Tryptophan is a hard residue to cover well: its ring is broad and flat, and a partner must fit around it while also accommodating its polar neighbors. The site considered here has one on a helix, next to strands and loops that carry lysine and arginine. The target is a serine/threonine protein kinase sequence from Amphibalanus amphitrite, possibly a single domain, and the binder is a 113-residue nanobody. All complexes are computer models, and every binding outcome is a prediction drawn from them.

Target sequence: MAGLPDRLSAVPQKMLNVSATGATDPDQVLIDLQRELWSRGIVLKQKGYTLRGKVADPLGKAKMSFELEVCMIQSLNVVGIRRKRLEGDAWCYKRICEQVLRLAGQQTAV

Starting binder: QVQLQESGGGLVQAGGSLRLSCAASGNDISNYSMGWYRQAPGKEREFVAAIISSGITFYADSVKGRFTISRDNAKNTVYLQMNSLKPEDTAVYYCASDWSDYWGQGTQVTVSS

A model of the two together, with the target as the first chain:
Amino acid sequence: MAGLPDRLSAVPQKMLNVSATGATDPDQVLIDLQRELWSRGIVLKQKGYTLRGKVADPLGKAKMSFELEVCMIQSLNVVGIRRKRLEGDAWCYKRICEQVLRLAGQQTAV
Amino acid sequence: QVQLQESGGGLVQAGGSLRLSCAASGNDISNYSMGWYRQAPGKEREFVAAIISSGITFYADSVKGRFTISRDNAKNTVYLQMNSLKPEDTAVYYCASDWSDYWGQGTQVTVSS
Repeated sequence: MAGLPDRLSAVPQKMLNVSATGATDPDQVLIDLQRELWSRGIVLKQKGYTLRGKVADPLGKAKMSFELEVCMIQSLNVVGIRRKRLEGDAWCYKRICEQVLRLAGQQTAV
Repeated sequence: QVQLQESGGGLVQAGGSLRLSCAASGNDISNYSMGWYRQAPGKEREFVAAIISSGITFYADSVKGRFTISRDNAKNTVYLQMNSLKPEDTAVYYCASDWSDYWGQGTQVTVSS
């Protein structure tokens, strides 16, 4: 979204659309998210700590677009991932979110 | 809107090298992420390499140590240097960018044994 600051945001605690990782380095989480999603065929646009991506079905039709924001969760002193569906299918968005959260929990190993 | 132009494909013997180019026009690539995917006949398109806007690079396991992605901001071009080529590297190679939904026709790489 235009006008968002490029710097690292913080939230006081995790929320419905903000999930905790096991990581403490937000820059590394940002890198690992990009590595995983690019490898899955999802090209990402980065602005600061925000990634925007699109998912297409096997026929090439756009199904969904989304944003991920890397932030800090103050109550837990860990990196969090804020998730937002921009357009498209809620089921596709849910599946992407599940994959992202699973992979974010493994950031130091990958 | 940014346009991407792929070049550098061809026929090469196993063990040889090729350098693919993806020239961008319209915008300065230094602020964008770019990458390469490939597709062999009858197979799904697979990830090869990416260079994100910060300059960090990612590679598929099958090409690590043999392929190098790089960016020349002065020429507004991303390169894929492919060394130690194998017949299984035969595919159409596609350049991708975070500012374009466009997949071009790609560039054919054929590695003969």

Numbering runs sequentially along each chain and follows no antibody scheme. At the start, the binder's S33, Y37, F47 and A50 pack on target W38. Its CDR2 residues I52, I56 and F58 lie along the same helix, while D98 and D101 in CDR3 reach the target's K45 and K54. Edits always refer to the binder, and each trial is compared with the working design, the best one so far.

When S33D/A50V is modeled in trial 1, the complex is strongly destabilized. S33 in CDR1 and A50 in CDR2 are both small residues against target W38. A charge and a branched side chain may crowd that ring, but the variant has no reliable pose in which to check.

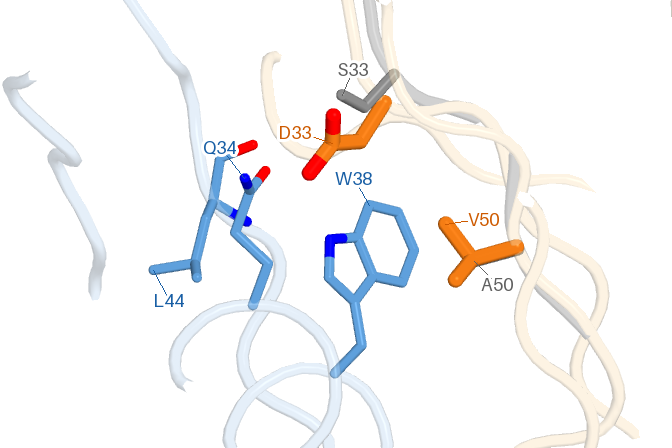
S33D/A50V overlaid on the earlier pose near target Q34, W38 and L44, with old side chains gray, new ones orange and target residues blue. Throughout, dashed lines are the polar contacts of just the one model drawn; the discussion ignores those that don't recur across predictions.

The A50I/F58Y/D98Y variant of trial 2 loses much of its predicted affinity. It adds bulk beside target W38, puts a hydroxyl on the ring covering target I31, Q34 and R35, and removes an acid next to target K45. No dependable pose emerges, and any of these could be responsible.

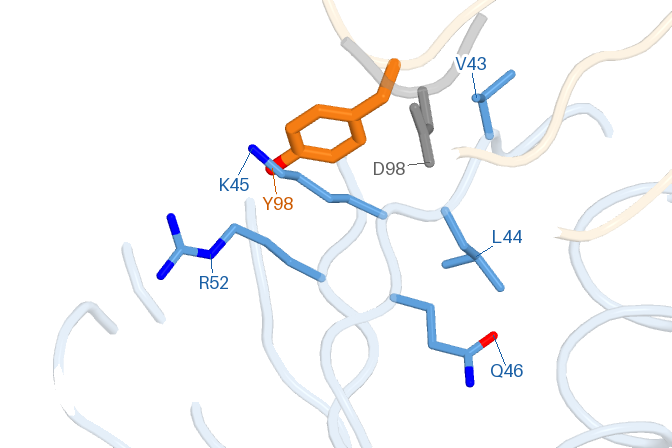
D98Y on the earlier pose, with target V43, L44, K45, Q46 and R52.

With S33K/A50Q, trial 3, the binder is predicted to hold the target far less firmly. Long polar side chains replace the small ones against target W38, and the model cannot place the binder with confidence. Space around the ring is plausibly limited.

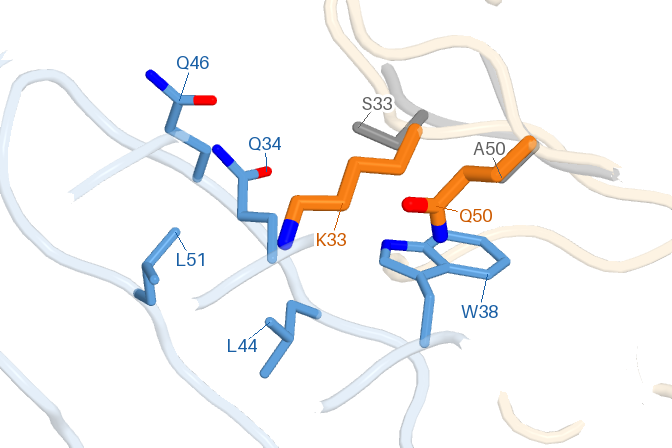
S33K/A50Q on the earlier pose, with target Q34, W38, L44, Q46 and L51.

Carrying S33Y/F58W in trial 4, the binder is expected to bind much less readily. Larger aromatics could in principle bury more of the target helix, but only if they have room. Here the packing of S33 on target W38 and of F58 on target I31, Q34 and R35 gives way to an uncertain pose.

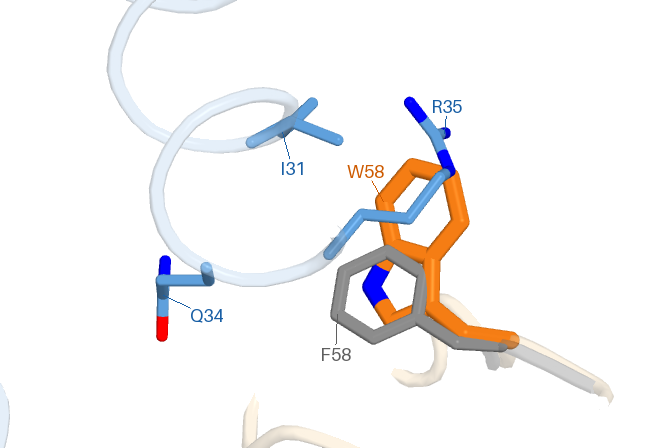
F58W on the earlier pose, with target I31, Q34 and R35.

For S33L/F58Y, trial 5, the model reports severely impaired binding. The binder again lacks a settled position on the helix. Leucine is nonpolar, so if position 33 is the trouble, size explains it better than charge does, though the tyrosine at 58 may also contribute.

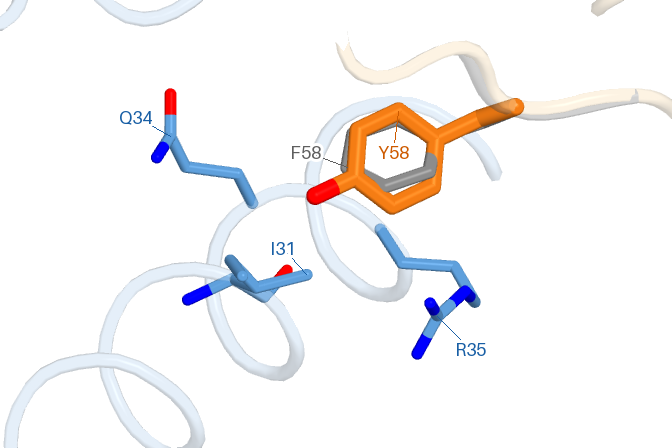
F58Y on the earlier pose, beside target I31, Q34 and R35.

Against the working design, the S33N/I52V variant of trial 6 loses heavily on predicted affinity. Asparagine modestly enlarges the side chain on target W38, and valine shortens the one on target Q34. Even these mild edits together leave no trustworthy pose.

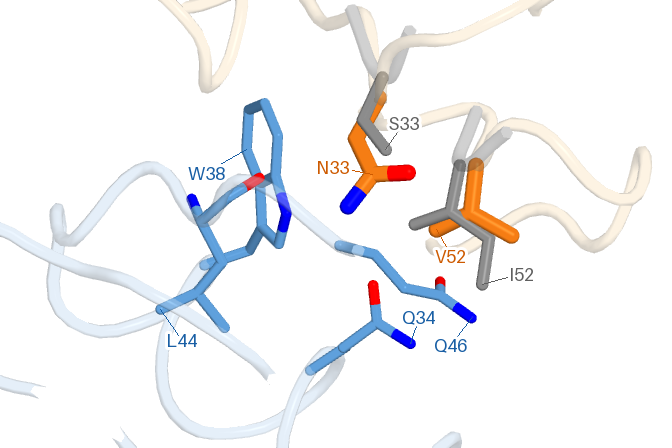
S33N/I52V on the earlier pose, with target Q34, W38, L44 and Q46.

Modeling A50G/I56M/F58Y in trial 7 gives a far less stable complex, with no clear orientation. All three CDR2 positions originally touch the target helix, I56 at target I31. Glycine cannot crowd target W38, but it removes a packing methyl group and loosens the backbone, so position 50 may need a close fit rather than simply a small residue.

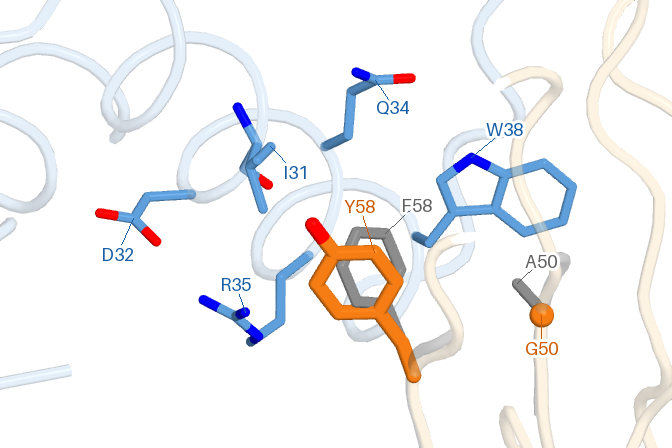
F58Y and A50G on the earlier pose, with target I31, D32, Q34, R35 and W38.

In trial 8, the I52S/S97Y variant suffers a large loss of computed affinity. Serine gives up the nonpolar surface that I52 lays on target Q34, while tyrosine introduces a large ring in CDR3 where S97 only grazes target V43. Without a credible pose, lost packing cannot be told from crowding.

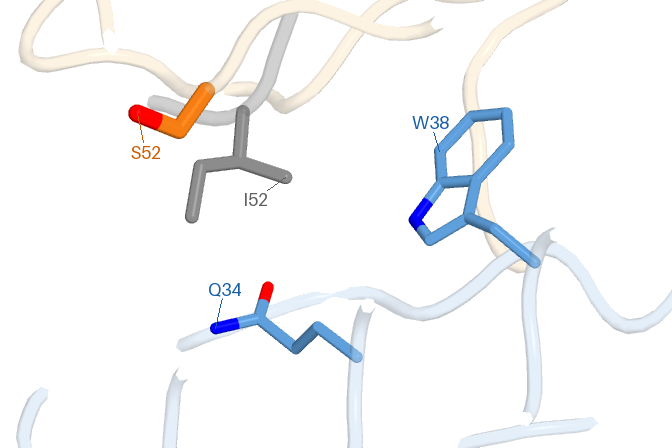
I52S on the earlier pose, with target Q34 and W38.

With F58I/S97G in trial 9, the predicted hold on the target is much weaker, and the pose is unresolved. Isoleucine is hydrophobic but lacks the flat face that F58 spreads over target I31, Q34 and R35. Glycine near target V43 may also make CDR3 more flexible.

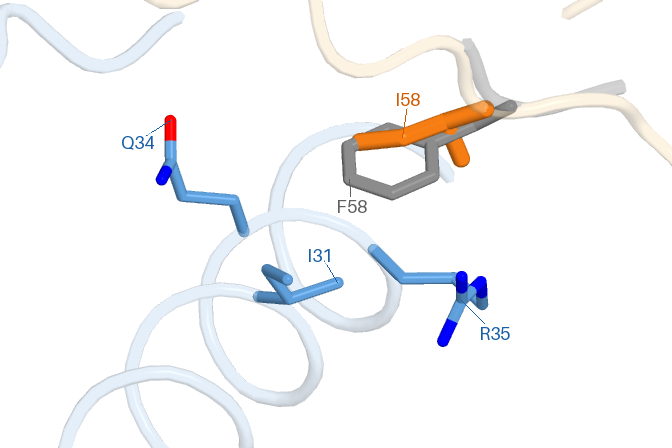
F58I with target I31, Q34 and R35.

Given S53Q/F58D in trial 10, the binder is predicted to engage the target far less readily and has no convincing placement. S53 in CDR2 has no steady contact to lose, which casts suspicion on position 58. Aspartate might seem a match for target R35, but it probably cannot replace the ring's packing.

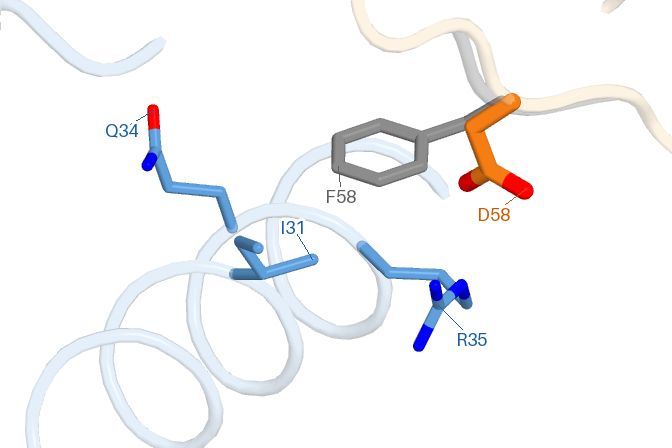
F58D on the earlier pose, with target I31, Q34 and R35.

The model's result for A50P/F58A/D98V, trial 11, is greatly impaired binding. Proline constrains the backbone beside target W38, alanine strips the ring from the helix contact, and valine removes the charge near target K45. No reliable pose remains to separate their effects, and the starting sequence is still the working design.

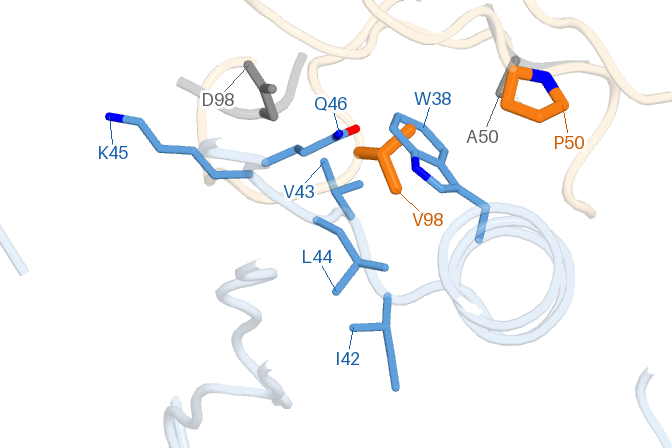
D98V and A50P on the earlier pose, with target W38, I42, V43, L44, K45 and Q46.

Compared with that design, the S53T/D101Q variant of trial 12 wins on predicted affinity. T53 begins to brush target Q46, while Q101 trades the aspartate's salt bridge with target K54 for simple packing. These contacts do not readily explain the gain, although exposed salt bridges often contribute little because water competes for both charges. Both edits enter the working design.

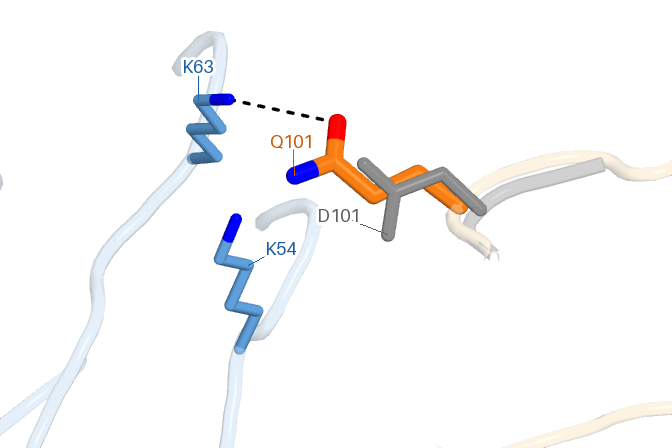
D101Q with target K54 and K63.

When Y32D/I56T/W99D is modeled in trial 13, the complex is stabilized. Neither Y32 in CDR1 nor W99 in CDR3 has a steady contact beforehand, but both new aspartates form salt bridges with target K45, and the binder's D98 now does too. T56 lets go of target I31. Acids gathered around the lysine likely outweigh that lost packing, and all three edits are kept.

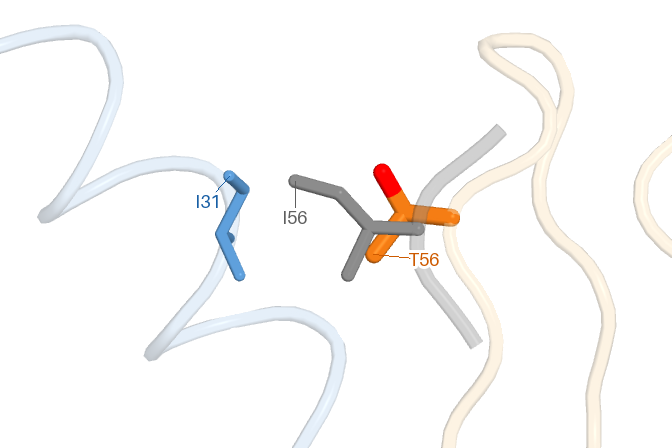
I56T with target I31.

The D32A/G35R/Q101R variant of trial 14 drops sharply in predicted affinity and has no dependable pose. Alanine removes the salt bridge from binder position 32 to target K45. One arginine replaces a glycine at the edge of target W38, and the other a glutamine that now only skims target K54 and G60. Crowding and repulsion from the target's lysines are both plausible.

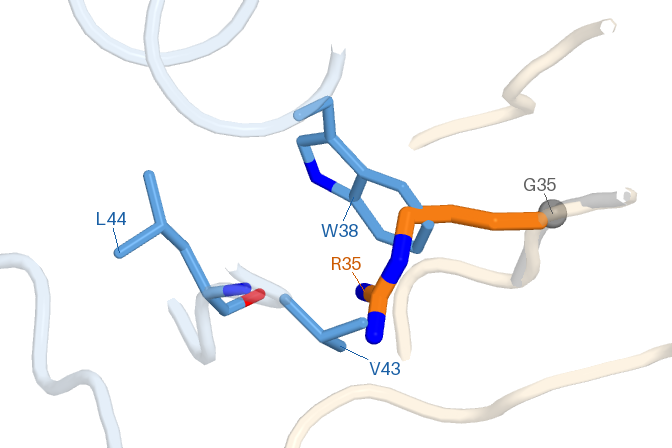
G35R on the earlier pose, with target W38, V43 and L44.

With M34L/I52V, trial 15, the modeled binder holds the target less firmly, though it keeps a defined pose. L34 in CDR1 grazes target W38 just as methionine does. V52 gives up solid packing on target Q34 for glancing contact with Q34, W38 and Q46, and binder D99 loses its salt bridge with target K45. New contacts from binder S100, Q101 and Y102 to target K54, K61 and L59 apparently do not compensate, so the edits are dropped.

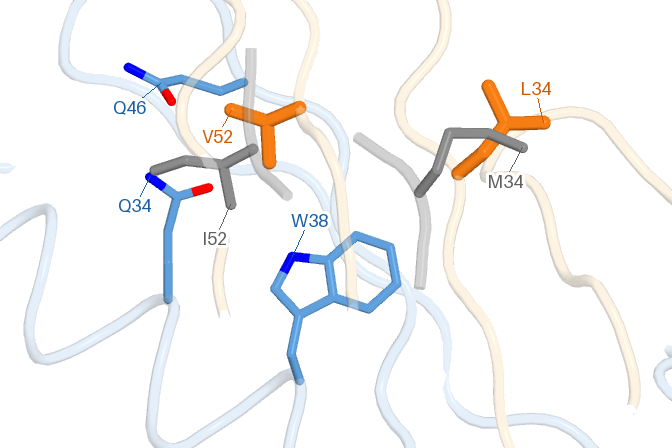
I52V/M34L with target Q34, W38 and Q46.

Bearing F58Y/D98P/Q101F in trial 16, the binder is expected to bind far less readily. Proline removes an acid paired with target K45 and restricts CDR3, phenylalanine adds bulk near target K54, and tyrosine again alters the helix contact. The pose is uncertain, and the blame cannot be divided.

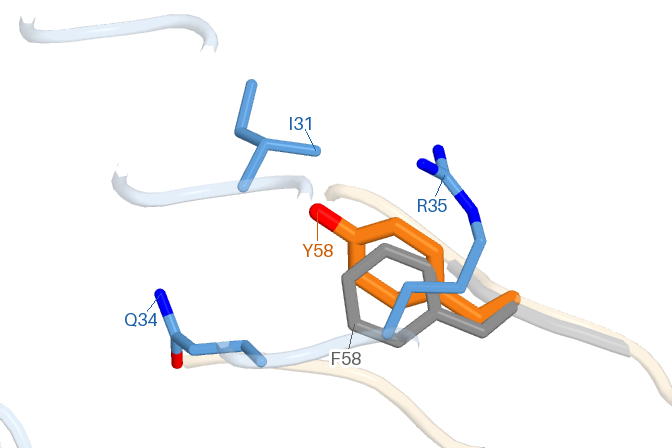
F58Y laid onto the earlier pose, with target I31, Q34 and R35.

For F58T/S97I/D98E, trial 17, the computed binding is badly impaired, with no secure pose. Threonine removes the ring from target I31, Q34 and R35, and isoleucine adds bulk beside target V43. Glutamate preserves the charge near target K45, making it chemically the mildest of the three edits.

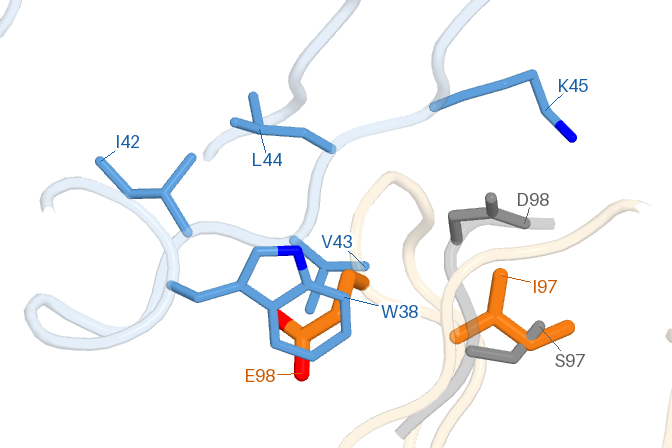
D98E and S97I on the earlier pose, with target W38, I42, V43, L44 and K45.

Against the working design, the T53I/D98E variant of trial 18 comes out ahead on predicted affinity. I53 packs on target Q46, which threonine only brushes. E98, a methylene longer than aspartate, lies along target V43, L44, K45 and R52, and its salt bridge moves from K45 to R52. Binder S33 gains a hydrogen bond to target Q34, while binder A96 and D99 pack on target V43 and K45. Longer reach plausibly helps at both positions, and the result suggests that trial 17 suffers from its other edits. Both edits are kept.

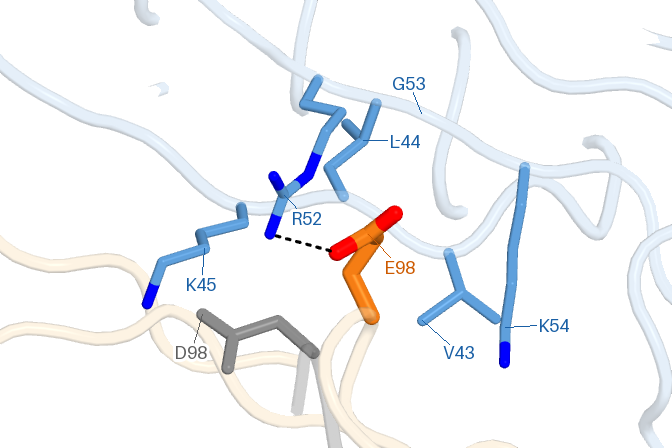
D98E with target V43, L44, K45, R52, G53 and K54.

This is the best design overall, differing from the start by Y32D/S53I/I56T/D98E/W99D/D101Q. Its predicted binding is far better than the start's, and its interface is modeled with confidence.

Final binder: QVQLQESGGGLVQAGGSLRLSCAASGNDISNDSMGWYRQAPGKEREFVAAIIISGTTFYADSVKGRFTISRDNAKNTVYLQMNSLKPEDTAVYYCASEDSQYWGQGTQVTVSS

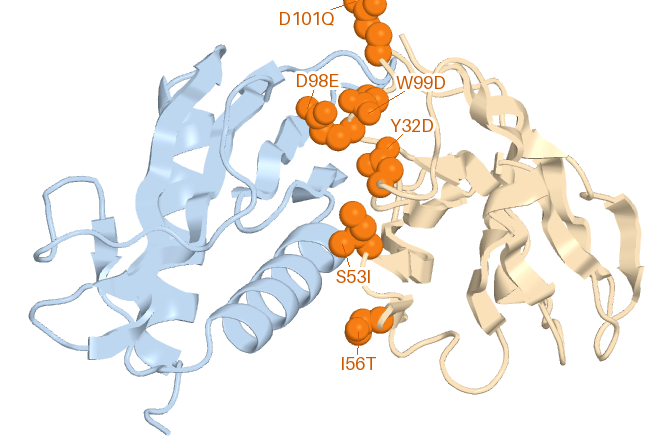
The whole final complex, target pale blue and binder pale orange, with side chains that differ from the start as orange spheres.

The predictions favor a binder that preserves a close fit around target W38, with small S33 and A50, joined by A96, and the framework aromatics Y37 and F47. Y37 also hydrogen-bonds to the backbone of W38. Along that helix they favor isoleucine at binder position 52 and phenylalanine at 58. Every variant altering 33, 50, 52, 58 or 97 fares worse, although none tests one of these positions alone.

On the target's strands, the models favor acids at binder positions 32, 98 and 99 to meet K45 and R52, with glutamate at 98, and isoleucine at 53 to pack on Q46. Neutral glutamine serves at 101. The binder's S100, Q101 and W103 make backbone hydrogen bonds with target K54, K61, D57 and L59, while its Y102 and W103 pack on target L59. The changes to avoid, by these predictions, are added bulk around target W38, loss of the phenylalanine ring on the helix, and fewer acids or more positive charge facing the target's basic residues.